Editing a nanobody against an Echinococcus SH3 domain-containing protein

The target, an SH3 domain-containing protein from Echinococcus: MRPKPAVAPSPFHKPPDGDAPPLHREEHELSAKTFVWLMVENIPPTHQTQSLGFKNNDIVRWLDFDPKHLGSKPSPLPAGRFLDCETWSGQLVVVPSEYARPISSTLELAQVLQRMPRARVIKDFVGTGDDDLSVGAGEVIYLLFECDSTYFMAMNKGLTRGRVPKSVLNVLVAP

The starting nanobody, numbered sequentially along its chain: QVQLQESGGGLVQAGGSLRLSCAASGNILSEDTYGWYRQAPGKEREFVAAIGRRGATYYADSVKGRFTISRDNAKNTVYLQMNSLKPEDTAVYYCASFVYDYWGQGTQVTVSS

Co-folded model of the target and the binder:
């Protein structure tokens, strides 16, 4: 699969202004291209609720990792920090550092990604709208969530997101 | 140099509401995650709520549904709206920044029964 999916550069990233970063496409691209993968763990059972937006064994993207302030590589995080993160499906969450561990091993990351929702493309699809993801037969793509009865929101190996019709997919691991 | 200044505390009856403000001086509010903490007499400081640069929030279980954290980056201010206050919410409330580890001086909240 991809040799080093942990961090991707983000040449299109814009700094957030006073309110929020640009909403859909640019925020997704920024999040996907400049991040550190974190494994969520050690949430006590009494704290695991739907209102958190994440749970033990989730993988999340830690946004805005800054090696100048936090070291040249992700290391065990100091307690009492709150990490600005994005879930698998792209939901923005804040994760306490006590519940997060950087995934620095390419082997571990590959193993985790193999268990994530994904499909094989069985027929070419050329997207026509800004929110569509063009995919080619034979390609394996990640499934982020179900948009409606016709489409999944998906992500390719280049971490580009978009809608793909269910009709062109053979689901390998359901979302 | 960033300084954090809390305001909006006071005395309120149980069931009432208060809105705390945390004003940041300096140049970095939009670049950090902020949180509210509180410390009651004789107790350890405890986490209350946090808000990320992009507006995502995280709450302690004891305040979920009653407290709302928000931020206005144009005003360099973080807010804590506290509704349905209980006597056990009585504490000094502190604002803190995560990356730069700055703390305010605290503002007293007293909830009378």
């Amino acid at each position: 699969m991809r040799p080093k999916p942990a961090v991707a550069p983000s040449p299109f990233h814009k700094p957030p202004d006073g309110d929020a970063p640009p909403l859909h496409r640019e925020e997704h691209e920024l999040s996907a291209k400049t991040f550190v993968w974190l494994m969520v763990e050690n949430i006590p059972p009494t704290h695991q609720t739907q209102s958190l937006g994440f749970k033990n064994n989730d993988i999340v993207r830690w946004l805005d990792f800054d090696p100048k302030h936090l070291g040249s590589k992700p290391s065990p995080l100091p307690a009492g920090r709150f990490l600005d993160c994005e879930t698998w499906s792209g939901q923005l969450v804040v994760v306490p550092s006590e519940y997060a561990r950087p995934i620095s091993s390419t082997l571990e990351l590959a193993q985790v990604l193999q268990r994530m929702p994904r499909a094989r493309v069985i027929k070419d699809f050329v997207g026509t709208g800004d929110d569509d993801l063009s995919v080619g037969a034979g390609e394996v793509i990640y499934l982020l969530f179900e948009c409606d009865s016709t489409y999944f929101m998906a992500m390719n190996k280049g971490l580009t997101r978009g809608r793909v019709p269910k009709s062109v997919l053979n689901v390998l691991v359901a979302p | 140099q960033v300084q954090l200044q809390e305001s909006g505390g006071g005395l309120v009856q149980a069931g009432g509401s208060l809105r705390l403000s945390c004003a940041a001086s300096g140049n970095i509010l939009s670049e950090d995650t902020y949180g509210w903490y509180r410390q009651a007499p004789g107790k350890e400081r405890e986490f209350v709520a946090a808000i990320g640069r992009r507006g995502a929030t995280y709450y302690a279980d004891s305040v979920k549904g009653r407290f709302t954290i928000s931020r206005d980056n144009a005003k360099n201010t973080v807010y804590l709206q506290m509704n349905s206050l209980k006597p056990e919410d009585t504490a000094v409330y502190y604002c803190a920044s995560f990356v730069y580890d700055y703390w305010g001086q605290g503002t007293q909240v007293t909830v009378s029964s």

All structures and binding effects here are model predictions, and experiments might show something different.

Problem: The binder's Y58, in CDR2, lies against target L52, F54, F82, V94 and P96, while its Y100, in CDR3, grazes target H69. What happens with Y58W and Y100H?

Solution: Computed binding goes down sharply, and no reliable pose emerges. Tryptophan may be too bulky for this hydrophobic patch, though Y100H could also be responsible. The starting design remains the incumbent.

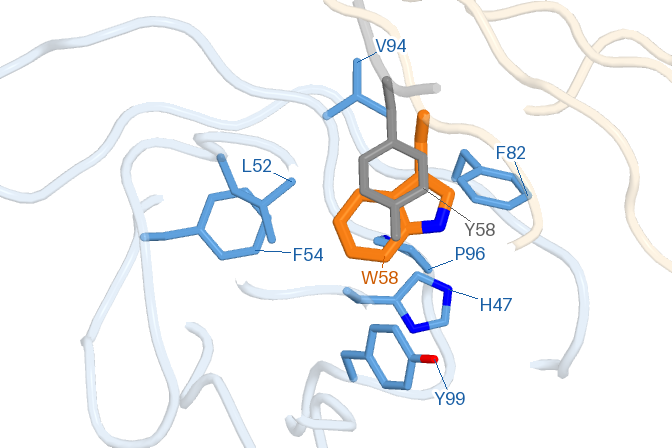
Y58W near target L52, F54, F82, V94 and P96, with the old side chain gray, the new one orange and target residues blue. Dashes in these pictures mark polar contacts in a single prediction; some don't hold up in repeat predictions, and the text doesn't count them.

Problem: The binder's A50, also in CDR2, rests on target F82, part of the patch that Y58 covers. How does a design with A50V and Y58F fare?

Solution: Predicted affinity rises greatly, and both edits enter the incumbent. In a shifted pose, V50 keeps the F82 contact, F58 trades F82 for target Y99, and binder D61 reaches target H47. A larger aliphatic side chain and a ring without its hydroxyl plausibly suit this greasy surface, but their contributions cannot be separated.

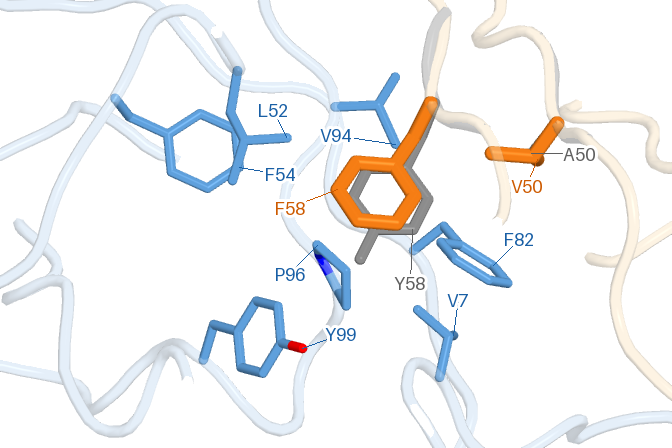
Y58F and A50V near target L52, F54, F82, V94 and P96, with the old binder laid onto the new pose.

Problem: The binder's R54, in CDR2, touches target L63 and L92 and forms a salt bridge with target D64. Binder Y100 now has no lasting contact. What do R54M and Y100W do?

Solution: The pair is predicted to diminish binding severely, so the incumbent stays. The pose shifts, with M54 against target L30, L63 and L92 and W100 making no stable contact. Losing the salt bridge may matter in this setting, though neither edit is tested alone.

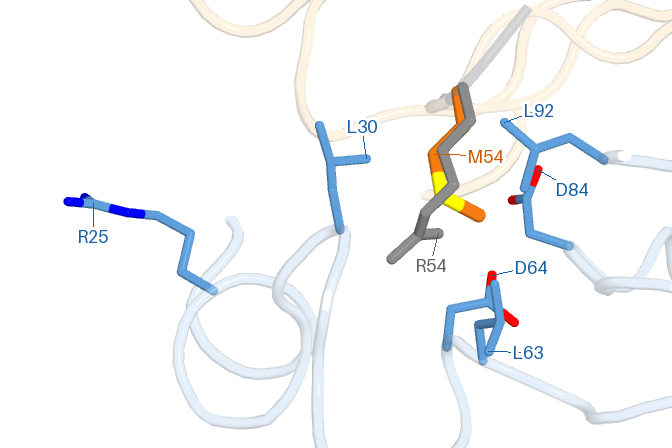
R54M near target L30, L63, D64 and L92.

Problem: The binder's F58 sits on target L52, F54, V94, P96 and Y99, while its E31 (CDR1) and S97 (CDR3) have no steady partners. What follows from E31V, F58Q and S97V?

Solution: Computed binding goes down a long way, and the design is dropped. The binder adopts a different pose, where Q58 hydrogen-bonds to the backbone of target V94 and neither new valine engages. A polar amide is probably a poor substitute for a ring on this nonpolar patch.

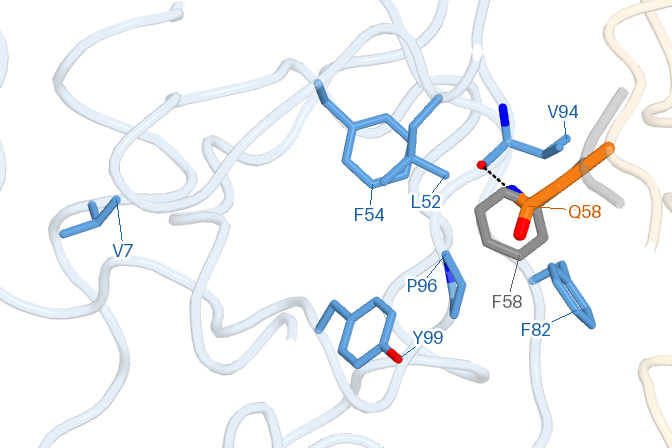
F58Q near target L52, F54, V94, P96 and Y99.

Problem: In CDR2, the binder's R53 and R54 both form salt bridges with target D64. R53 also lies near the like-charged target R25, and R54 touches target L63 and L92. In CDR3, binder F98 rests on target F82. What about R53K, R54L and F98Q?

Solution: Predicted affinity rises, making this design the incumbent. The pose shifts, and K53 keeps the D64 salt bridge, adds a backbone hydrogen bond with target D84 and no longer sits close to R25. L54 leans on L92. Q98 lies against target R81 and makes hydrogen bonds involving the backbone at R81 and F82. Less repulsion and new hydrogen bonds may together outweigh the bridge lost at 54.

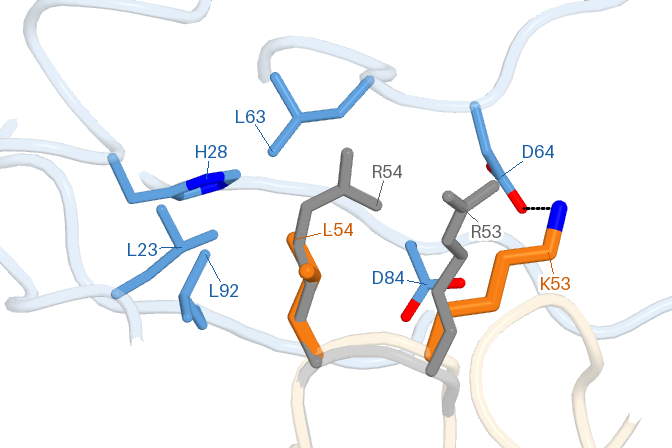
R54L and R53K near target L63, D64, D84 and L92, with the old binder laid onto the new pose.

Problem: In CDR1, the binder's I28 has no steady contact, and its E31 sits near the like-charged target D17. Binder T57, in CDR2, skims target V94. Do I28F, E31R and T57W help or hurt?

Solution: They are expected to hurt, and the incumbent holds. W57 meets target P21 in a shifted pose, while F28 and R31 find no lasting partner. Reversing the charge at 31 yields no salt bridge, and the contacts do not explain the decline.

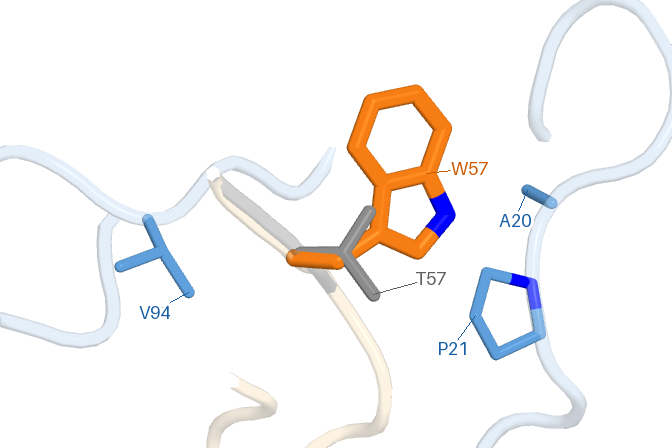
T57W near target A20, P21 and V94, with the old binder laid onto the new pose.

Problem: The binder's A56, in CDR2, sits against the target strand carrying L92, V93 and V94, and its E31 is still near target D17. What is the effect of E31H and A56I?

Solution: A steep fall in predicted affinity leaves the incumbent in place. H31 has no stable contact. I56 touches the same strand residues, but the pose shifts and binder F58 loses target F54. The added bulk may lever CDR2 out of position.

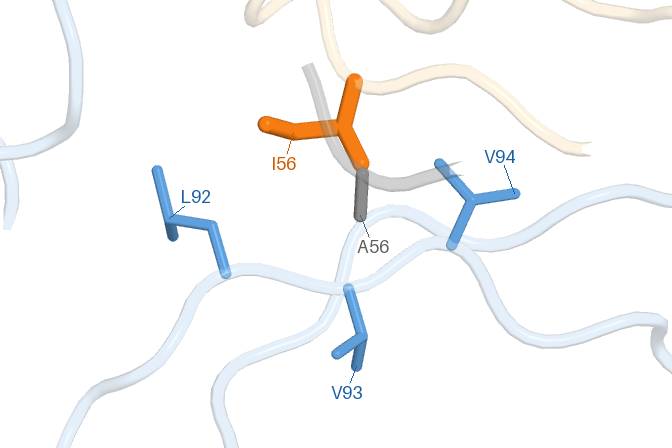
A56I near target L92, V93 and V94.

Problem: The binder's G52, in CDR2, brushes target D84 and V94. How does G52D fare together with E31G, which removes the binder's charge near target D17?

Solution: Computed binding goes down heavily, with no trustworthy pose, and neither edit is kept. Aspartate at 52 would put both bulk and negative charge beside D84, a plausible but unconfirmed cause.

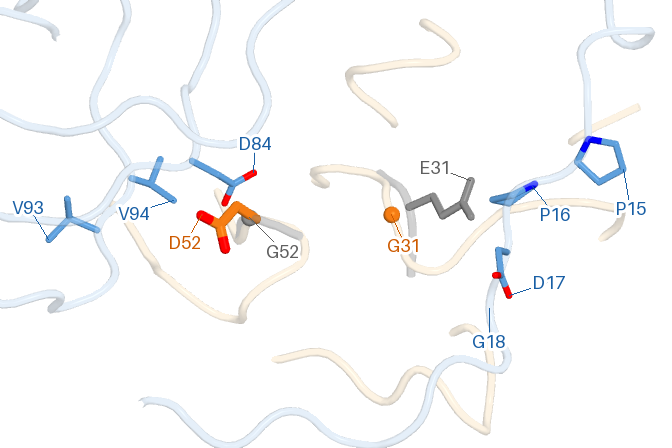
G52D and E31G near target D17, D84 and V94, with the variant laid onto the earlier design's pose.

Problem: The binder's V50 touches target F82, its A56 touches target L92, V93 and V94, and its E31 neighbors target D17. What comes of E31I, V50M and A56I?

Solution: The combination is expected to hurt badly and is set aside. No dependable pose is found. Larger side chains at 50 and 56 may overcrowd the interface, even though their chemistry matches the hydrophobic surface.

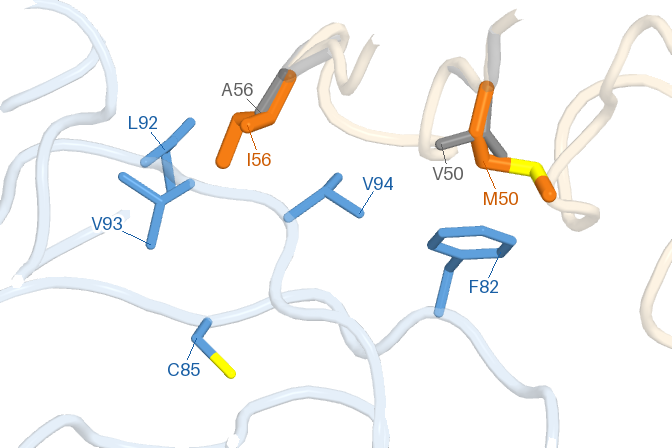
A56I and V50M near target F82, L92, V93 and V94, with the variant laid onto the earlier design's pose.

Problem: Binder Q98 hydrogen-bonds with target R81 and F82, while binder V50 rests on F82 and A56 on the target's L92 to V94 strand. What do V50A, A56G and Q98Y bring?

Solution: Predicted affinity falls far below the incumbent's, and the edits are discarded. The pose is too uncertain to read, but trimming 50 and 56 would remove packing, and tyrosine lacks glutamine's amide.

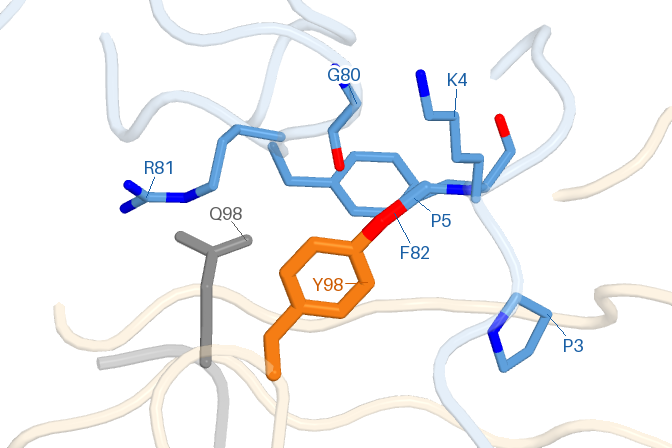
Q98Y near target G80, R81 and F82.

Problem: Binder K53 pairs with target D64 and hydrogen-bonds with D84. Binder V50 and A56 cover target F82 and the L92 to V94 strand, respectively. How does the design respond to V50M, K53N and A56V?

Solution: These edits are predicted to diminish binding greatly, so the incumbent stands. No convincing pose appears. Asparagine cannot form the salt bridge, and the other two edits may cause crowding.

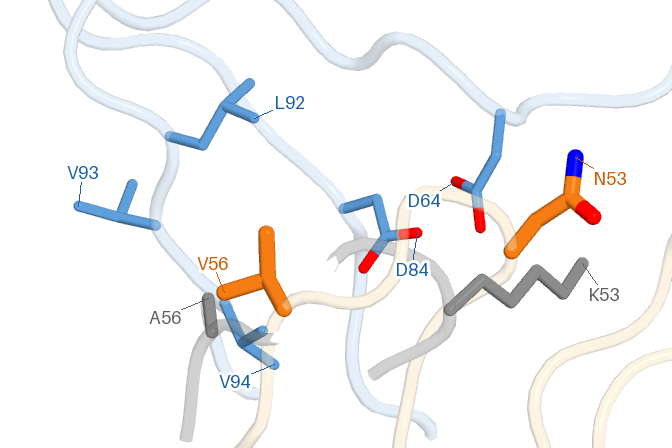
A56V and K53N near target D64, D84, L92, V93 and V94.

Problem: The binder's L54 touches target L92, its F58 covers target L52, F54, V94 and P96, and its E31 lies near target D17. Where do E31D, L54S and F58M lead?

Solution: Computed binding goes down, and the incumbent is retained. In a shifted pose, D31 has no steady partner, S54 keeps L92 and hydrogen-bonds to target D84, and M58 loses L52 but adds target F12 and F82. Binder T33, Q98 and V99 also gain contacts, with target D84, F82 and H69 respectively. The contacts offer no clear explanation, although flexible methionine may fit less snugly than a ring.

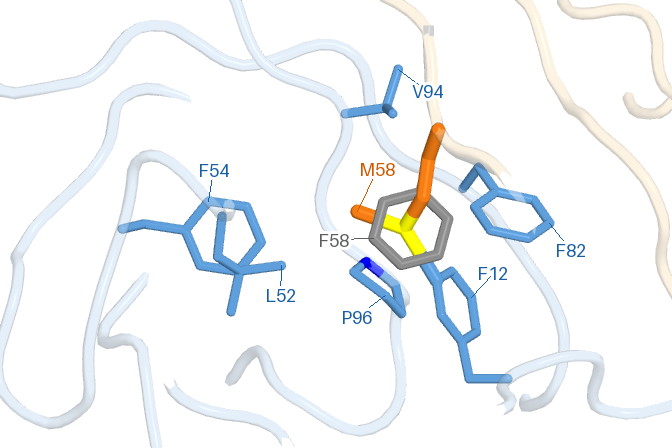
F58M near target F12, L52, F54, F82, V94 and P96, with the old binder laid onto the new pose.

Problem: Binder L54 rests on target L92, binder Q98 hydrogen-bonds with target R81 and F82, and binder Y100 grazes target K14. What results from L54F, Q98G and Y100G?

Solution: Predicted affinity falls, and the design is not kept. In a different pose, the new F54 spreads over target L63, D84 and L92, but G98 only brushes R81 and G100 has no stable contact. The lost hydrogen bonds may cost more than the ring supplies.

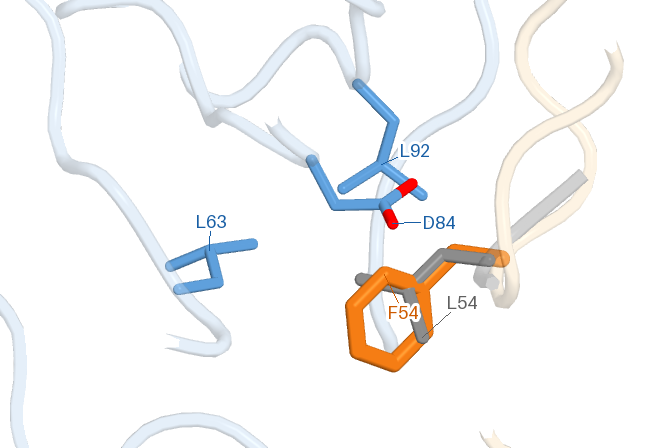
L54F near target L63, D84 and L92, with the old binder laid onto the new pose.

Problem: The binder's E31 is near target D17, its A56 meets target L92 to V94, and its Q98 bonds with target R81 and F82. How do E31R, A56G and Q98L perform?

Solution: They are expected to hurt considerably, leaving the incumbent unchanged. The pose shifts, R31 goes unpartnered, G56 hardly reaches the strand, and L98 touches F82 without the hydrogen bonds. New packing of binder K53 on target D84 and F58 on target Y99 apparently cannot make up for those losses.

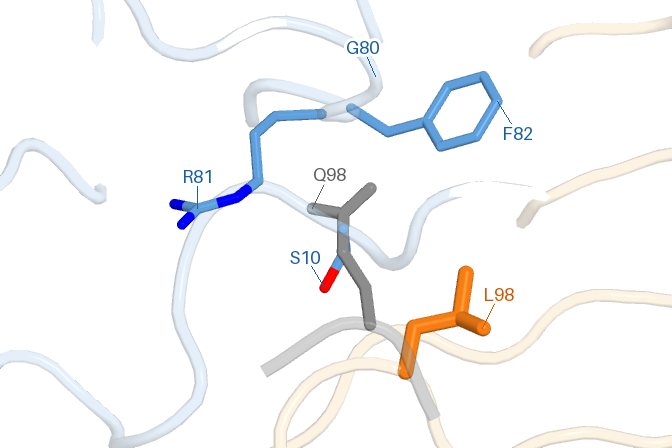
Q98L near target G80, R81 and F82.

Problem: Binder G52 skims target D84 and V94, K53 engages target D64 and D84, and L54 touches target L92. What happens with G52N, K53Y and L54D?

Solution: Computed binding goes down drastically, no credible pose remains, and the edits are rejected. Removing a positive charge and adding a negative one near the target's aspartates probably works against this loop, and asparagine may crowd position 52.

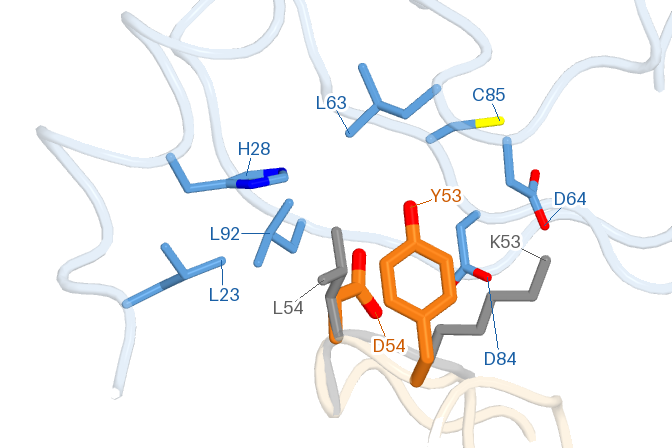
L54D and K53Y near target L63, D64, D84 and L92, with the variant laid onto the earlier design's pose.

The best design overall carries A50V, R53K, R54L, Y58F and F98Q. Its modelled interface is confident, and its predicted binding is far better than the starting nanobody's.

Its sequence: QVQLQESGGGLVQAGGSLRLSCAASGNILSEDTYGWYRQAPGKEREFVAVIGKLGATFYADSVKGRFTISRDNAKNTVYLQMNSLKPEDTAVYYCASQVYDYWGQGTQVTVSS

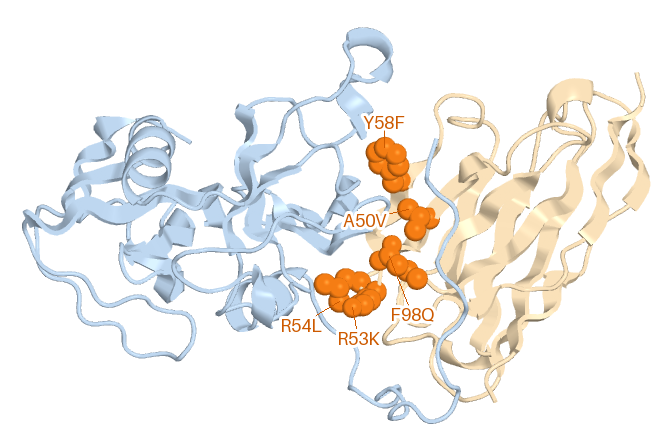
The whole final complex, with the target pale blue, the binder pale orange and side chains that differ from the start as orange spheres.

The predictions favor a binder whose CDR2 fits closely against the target's hydrophobic surface. That means phenylalanine at 58 on target L52, F54, V94 and P96, valine at 50 on target F82, alanine at 56 against target L92 to V94, and leucine at 54 on L92, with glycine left at 52. Around this core, they favor lysine at 53 for target D64 and D84, and glutamine at 98 for hydrogen bonds at target R81 and F82. The binder's framework contributes too, with F47 on target R2 and F82, and D61 hydrogen-bonded to target H47.

The predictions argue against resizing 56, lengthening 50, putting tryptophan or a polar side chain at 58, removing the positive charge at 53, or adding acids near target D84. No design that replaces binder E31 comes out ahead, despite its closeness to target D17. Since every design combines edits, these preferences for individual positions remain inferences.